# Designing a minibinder for a PqqD family protein

The target is a PqqD family protein, or possibly one domain of it: MKYTKEQIEEWKRKHGDLFEITVEGKGCILHRPTRQDLSYVSVLKDPIKMSETMLNQLWVVGDEEIKTDDSLFLAAIQKMQEVLEVKEAEIKKL

The starting minibinder is: MDEEDEEIIEELIEKQRRIKSLVQKIEKKYGKNNPKFFAAIALKLSFNFRLQAFLFYYEEGDYNEELYKKANEAADEVLDFLEKALEED

Predicted complex (target, then binder):
Amino acid sequence: MKYTKEQIEEWKRKHGDLFEITVEGKGCILHRPTRQDLSYVSVLKDPIKMSETMLNQLWVVGDEEIKTDDSLFLAAIQKMQEVLEVKEAEIKKL
Amino acid sequence: MDEEDEEIIEELIEKQRRIKSLVQKIEKKYGKNNPKFFAAIALKLSFNFRLQAFLFYYEEGDYNEELYKKANEAADEVLDFLEKALEED
Repeated sequence: MKYTKEQIEEWKRKHGDLFEITVEGKGCILHRPTRQDLSYVSVLKDPIKMSETMLNQLWVVGDEEIKTDDSLFLAAIQKMQEVLEVKEAEIKKL
Repeated sequence: MDEEDEEIIEELIEKQRRIKSLVQKIEKKYGKNNPKFFAAIALKLSFNFRLQAFLFYYEEGDYNEELYKKANEAADEVLDFLEKALEED
């Protein structure tokens, strides 16, 4: 199911920058983590719980199976990691 | 950014580089359906979140030594796990 341009712009106004993850024909739209999202997950020690919680924190819209099906979830966190990886160029701008 | 901060940040970047390399080796050795690869991905992501937390505060002018220590300790723990997983057999 595709989203309209108007829906995307509304979500951008509400959440800021967005990105899409597609896993085995299922999809979702996430927003970039805020400082509050990072603070919220930072108290968790279990990496799997941390990843699950972050996926929920960033969730805008999508196929709920991505959050509940273990196979889809694990594939989604791989793609989420690829998008959110801190880049060397971003660090050096500081 | 003073020279000490620059060296600290470069050390974290080097650890991120090593983690990325080791995760690729875990995938090559065990495959994408192995629990060790899933653990490797989750650990890498957890380190990236801690690194981002430190950098958010640093970017606003708040060098937070506790966040640095947490990110650095997480990196070392992840590296230790990944190196041991590659040496198993």

Every structure and outcome here is a prediction, and none rests on a binding measurement.

## Contacts along both binder helices

The starting design is the first reference. Its Ile41, in helix 2, packs against target Ile77 and Gln78. What does p.Ile41Phe do there?

Result: The variant scores below the reference, and the model cannot place it reliably on the target. The ring may be too bulky, but no contacts are available to confirm this.

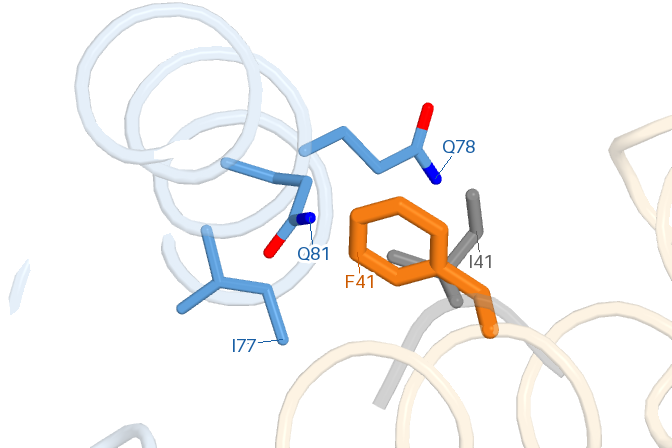
Position 41 in p.Ile41Phe, with the old side chain gray, the new one orange, and target Ile77, Gln78 and Gln81 blue. These views use one predicted model apiece and draw its polar contacts as dashes; the description keeps to bonds found in a majority of the models.

In helix 1, binder Ile9 rests on target Ile91. How does its isomer fare in p.Ile9Leu?

Result: Predicted binding is essentially unchanged. Leucine keeps the contact, so either branching pattern seems to serve. Elsewhere, binder Asn48 gains hydrogen bonds to the backbone of target Leu84 and Val86, without evident benefit.

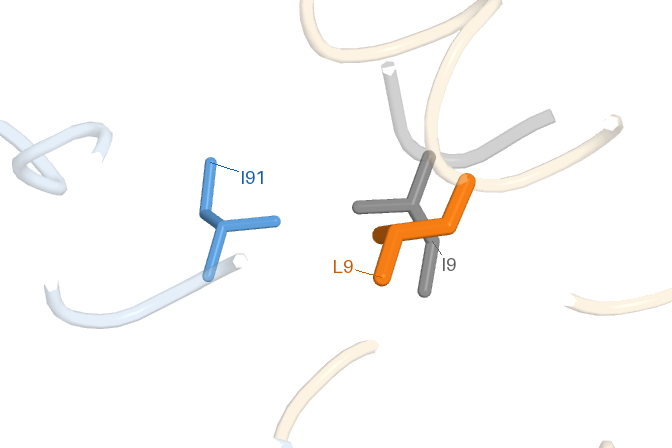
p.Ile9Leu beside target Ile91.

Binder Phe38 lies against target Leu74, and binder Tyr58 against target Leu94. What follows from replacing both rings through p.Phe38Met + p.Tyr58Leu?

Result: The pair scores level with the reference. Met38 still reaches Leu74, Leu58 has no lasting target contact, and binder Glu60 loses its salt bridge to target Arg35. Neither ring appears essential.

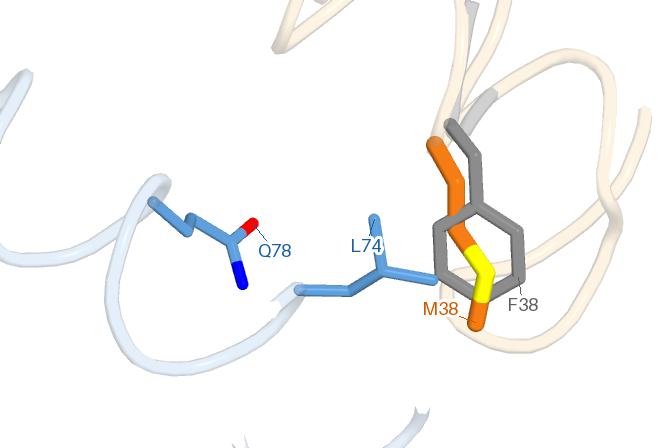
p.Phe38Met near target Leu74 and Gln78.

How does the same contact with target Leu74 respond to a much shorter side chain, in p.Phe38Val?

Result: By the model, the variant is about as likely to bind. Valine also touches Leu74, suggesting that this spot accepts hydrophobic groups of quite different sizes.

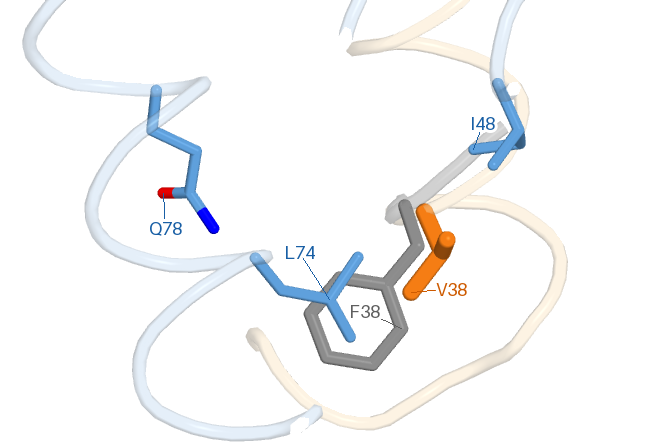
p.Phe38Val with target Ile48, Leu74 and Gln78.

Binder Tyr57 packs against target Arg35. What happens when p.Tyr57Asn puts a small amide there?

Result: The model sees little difference. Asn57 hydrogen-bonds to Arg35, apparently an even trade for the ring's packing.

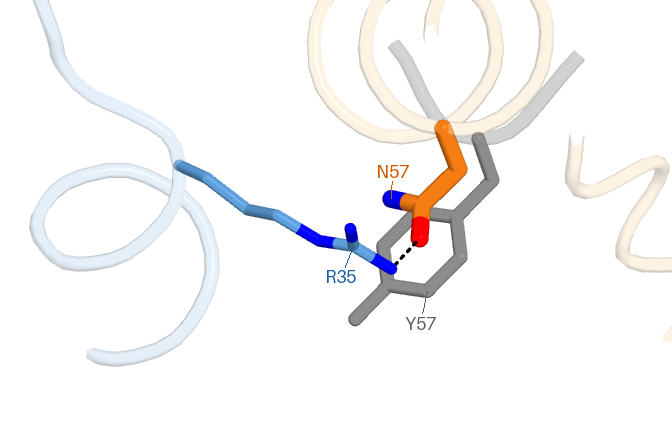
p.Tyr57Asn next to target Arg35.

Within helix 2, binder Leu43 touches target Pro47, and binder Leu45 touches target Gln81. How does p.Leu43Phe + p.Leu45Ile compare?

Result: It scores about the same as the reference. Phe43 stays on Pro47, while Ile45 contacts target Ile77 as well as Gln81. Both positions remain hydrophobic, which may explain the tolerance.

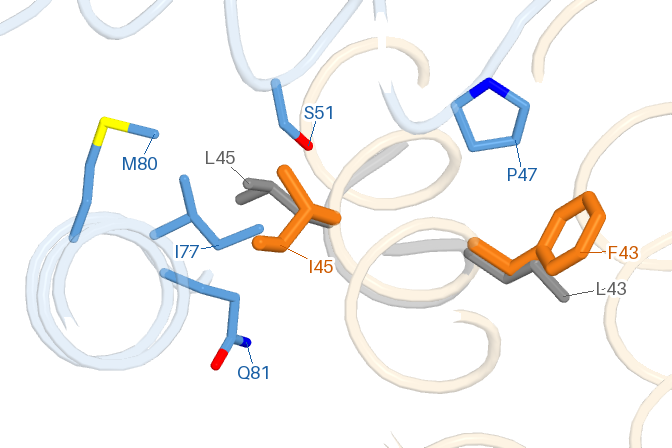
p.Leu43Phe + p.Leu45Ile among target Pro47, Ser51, Ile77, Met80 and Gln81.

Binder Glu10, in helix 1, only grazes target Lys92. What is the effect of removing its charge with p.Glu10Asn?

Result: Predicted binding holds steady. Asn10 makes no consistent target contact, so the charge probably contributed little. The starting design is still the reference.

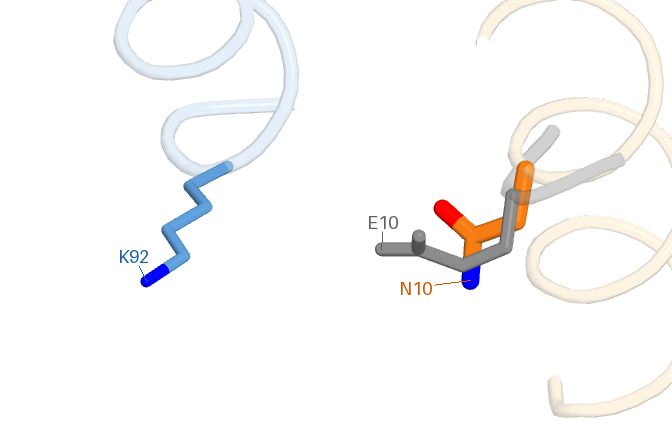
p.Glu10Asn near target Lys92.

## The middle of helix 2 and its neighbours

Binder Lys44 packs against target Gln81 and forms a salt bridge with Glu85. Binder Gln52 contacts target Leu38 and Val86 and hydrogen-bonds to the Leu84 backbone. What comes of p.Lys44Tyr + p.Gln52Leu?

Result: The pair is predicted to strengthen binding and becomes the reference. Tyr44 both packs against and hydrogen-bonds to Gln81 and Glu85. Leu52 gives up the backbone bond but keeps Leu38 and Val86, greasy neighbours that plausibly suit it better than an amide. Binder Ile13 and Gln16 also settle against Val86. Neither substitution is tested alone, so the credit cannot be divided.

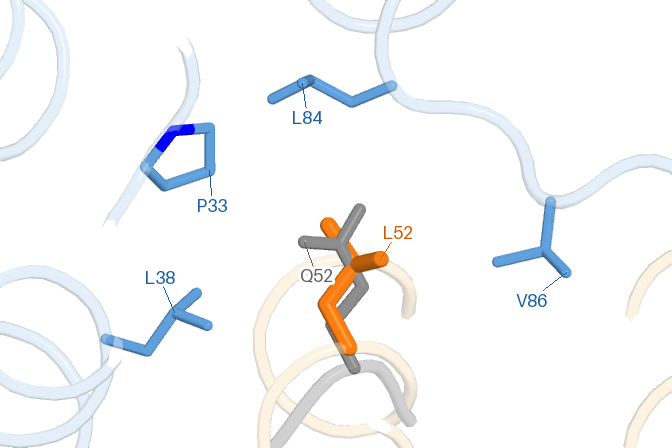
p.Gln52Leu among target Pro33, Leu38, Leu84 and Val86.

In this reference, binder Leu43 touches target Pro47, and binder Leu55 touches target Val86 and Ile91. How does p.Leu43Ile + p.Leu55Tyr fare?

Result: The variant is less likely to bind, by the model. Ile43 retains Pro47. Tyr55 keeps Ile91, packs on target Glu90 and hydrogen-bonds to its backbone, but leaves Val86, which binder Ile13 and Gln16 also stop packing against. The larger ring may disturb that cluster, though Ile43 could share the blame.

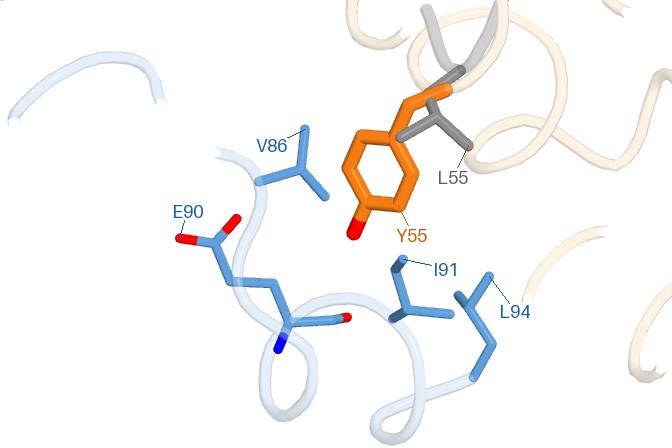
p.Leu55Tyr with target Val86, Glu90, Ile91 and Leu94.

Binder Leu45 now packs against target Ile77, Met80 and Gln81. Binder Arg50 lies on target Met50 and hydrogen-bonds to the backbone of target Leu44. What does p.Leu45Glu + p.Arg50Met do?

Result: It is predicted to weaken binding. Glu45 hydrogen-bonds to target Ser51 but loses Ile77 and Met80, the new methionine only brushes the target, and binder Tyr44 loses its hydrogen bond to Gln81. A charge in hydrophobic surroundings and the loss of arginine's backbone bond are both plausible costs.

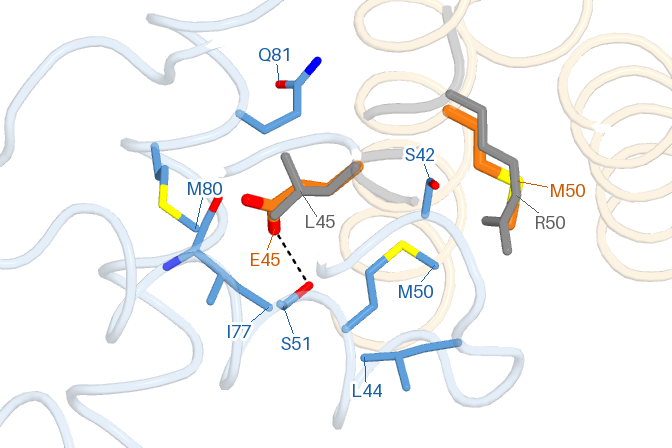
p.Leu45Glu + p.Arg50Met near target Leu44, Met50, Ser51, Ile77, Met80 and Gln81.

Little Ala42 of the binder touches target Pro47 and Ile48. What happens when p.Ala42His enlarges it?

Result: The variant scores level with the reference and is not kept. Histidine preserves both contacts, reaches target Phe73 and Ile77, and hydrogen-bonds to Ser51. The contacts do not explain why this brings no gain.

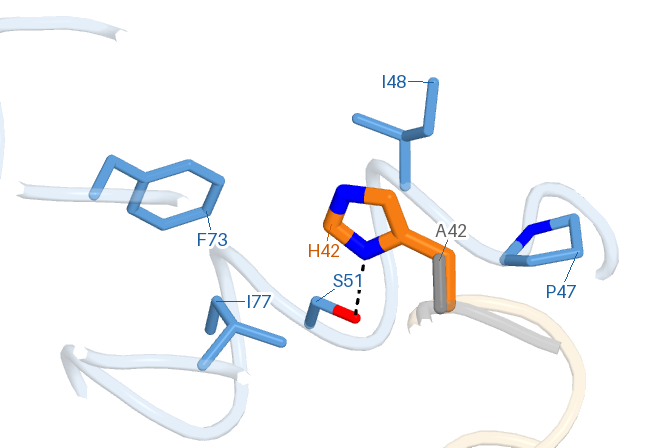
p.Ala42His among target Pro47, Ile48, Ser51, Phe73 and Ile77.

## Around target Gln78, Gln81 and Glu85

From helix 1, binder Lys20 packs against target Glu85 and forms a salt bridge with it. From helix 2, binder Phe37 rests on target Gln78. How does p.Lys20Leu + p.Phe37Val perform?

Result: It scores far below the reference, and no trustworthy bound arrangement emerges. Leucine cannot form the salt bridge and valine offers less surface than a ring, but either or both could be responsible.

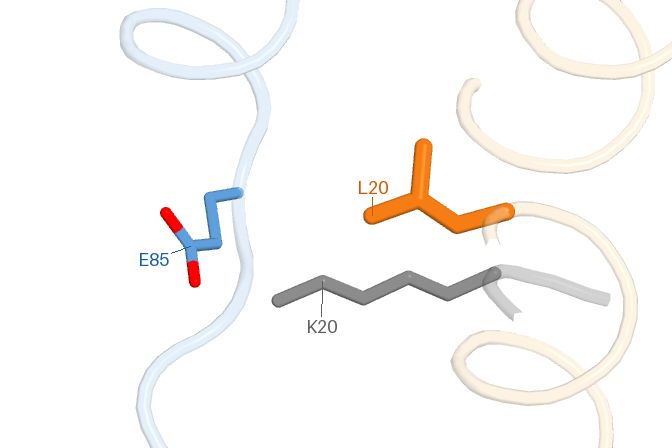
p.Lys20Leu beside target Glu85.

Binder Asn48 makes only glancing contact with target Gln81, Leu84, Glu85 and Val86. What does p.Asn48Thr change?

Result: The variant is far more likely to bind, by the model, and takes over as the reference. Thr48 hydrogen-bonds to Gln81 and packs against both Gln81 and Leu84. With a hydroxyl and a methyl group, threonine seems well matched to this partly polar, partly hydrophobic spot. Binder Arg50 also gains a hydrogen bond to the backbone of target Ser42.

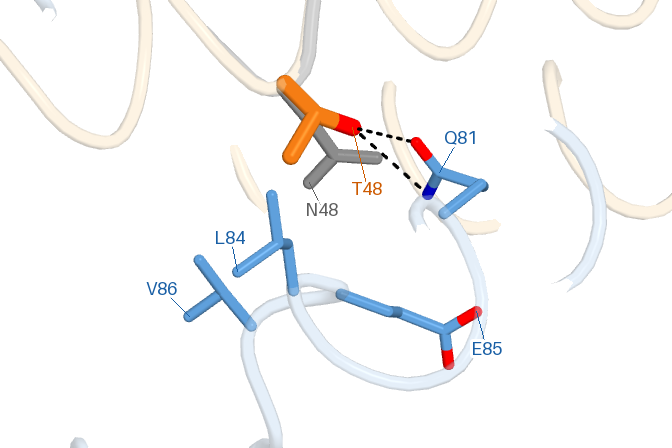
p.Asn48Thr with target Gln81, Leu84, Glu85 and Val86.

With Tyr44, Thr48 and Leu52 in place, binder Ile41 still packs against target Ile77 and Gln78. How does p.Ile41Phe behave in this setting?

Result: It is predicted to weaken binding. The ring keeps both contacts and adds Gln81, but binder Phe38 loses target Ile77, and binder Gln16 loses its hydrogen bond to the Val86 backbone. Phenylalanine scores below isoleucine in both backgrounds, perhaps because its bulk shifts how the binder sits.

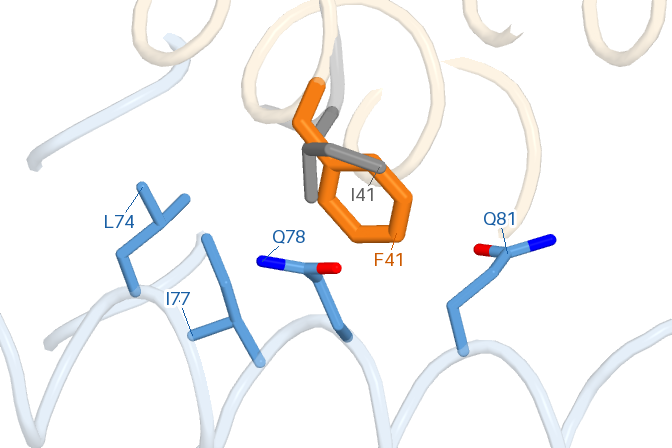
p.Ile41Phe against target Leu74, Ile77, Gln78 and Gln81.

Binder Ser46 touches target Pro47 and Met50, while binder Thr48 packs against target Gln81 and Leu84 and hydrogen-bonds to the former. What is the outcome of p.Ser46Ala + p.Thr48Asn?

Result: The pair scores far below the reference. Ala46 keeps both contacts. Asn48 hydrogen-bonds to Gln81 but loses the packing, suggesting that a hydrogen bond alone is insufficient. Given the large effect of p.Asn48Thr by itself, its reversal probably explains much of the drop, although Ala46 is never tested separately.

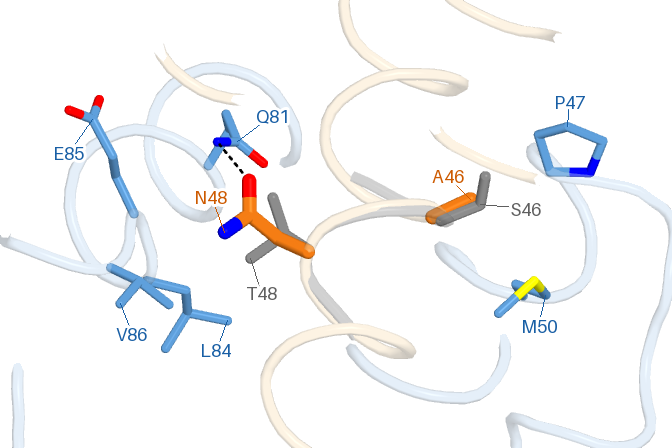
p.Ser46Ala + p.Thr48Asn near target Pro47, Met50, Gln81, Leu84, Glu85 and Val86.

## The target Pro47 patch and the binder's ends

Binder Ala42 still touches target Pro47 and Ile48. What does p.Ala42His do in a reference that carries Thr48?

Result: It scores above the reference and is carried forward. As before, histidine adds packing against target Phe73 and Ile77 and a hydrogen bond to Ser51, while this time binder Phe38 loses Phe73 and Ile77. The ring plausibly fills space that alanine leaves open. Its own contacts do not explain the differing outcomes, but the backgrounds differ only at binder position 48, so the benefit may depend on threonine there.

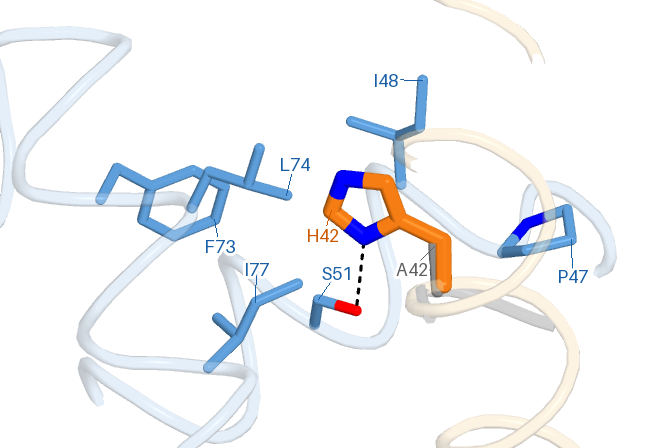
p.Ala42His with target Pro47, Ile48, Ser51, Phe73, Leu74 and Ile77.

Binder Glu6, early in helix 1, and Asp89, at the chain's end, have no stable target contact. What follows from p.Glu6Gln + p.Asp89His?

Result: Predicted binding is about the same, and the reference stays. Neither new residue engages the target, so these charges probably matter little to the interface.

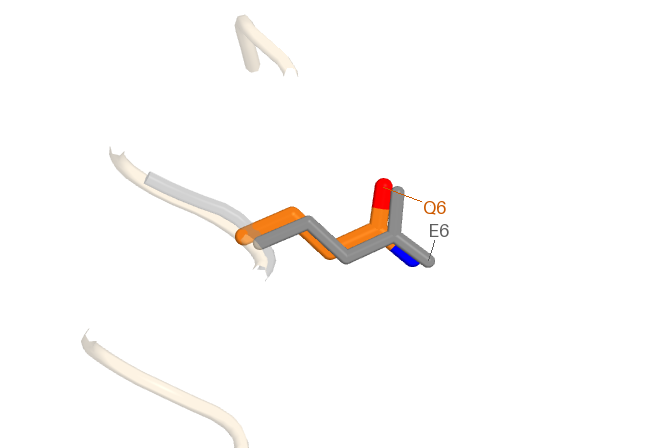
Close-up of p.Glu6Gln, with no target residue near enough to be drawn.

## What the predictions favor

The best design carries p.Ala42His + p.Lys44Tyr + p.Asn48Thr + p.Gln52Leu and scores far above the start, with a confidently modelled interface: MDEEDEEIIEELIEKQRRIKSLVQKIEKKYGKNNPKFFAAIHLYLSFTFRLLAFLFYYEEGDYNEELYKKANEAADEVLDFLEKALEED

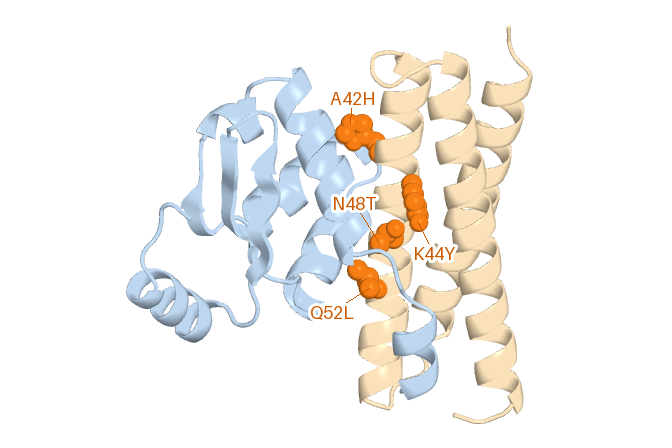
The whole complex, with the target pale blue, the binder pale orange, and side chains that differ from the start as orange spheres.

Helix 2 carries most of the interface, and the predictions favor side chains there that combine packing with hydrogen bonding. The clearest case is Thr48, against target Gln81 and Leu84. With it in place, His42 is favored between target Pro47, Ser51, Phe73 and Ile77. Tyr44, at target Gln81 and Glu85, and Leu52, at target Leu38, are favored as a pair. Binder Phe49 sits among hydrophobic target residues, including Leu38, Met50 and Met54, but is never varied.

The predictions also favor keeping aliphatic side chains at binder positions 41, 45 and 55, along with Lys20 for target Glu85, Phe37 for target Gln78, and Arg50 for the target backbone. Except at 41, that evidence comes from paired substitutions. Binder positions 9, 38 and 57 accept the alternatives tried, and peripheral charges offer no gain. The choices to avoid are phenylalanine at 41, asparagine at 48 and, less certainly, a charge at 45 or tyrosine at 55.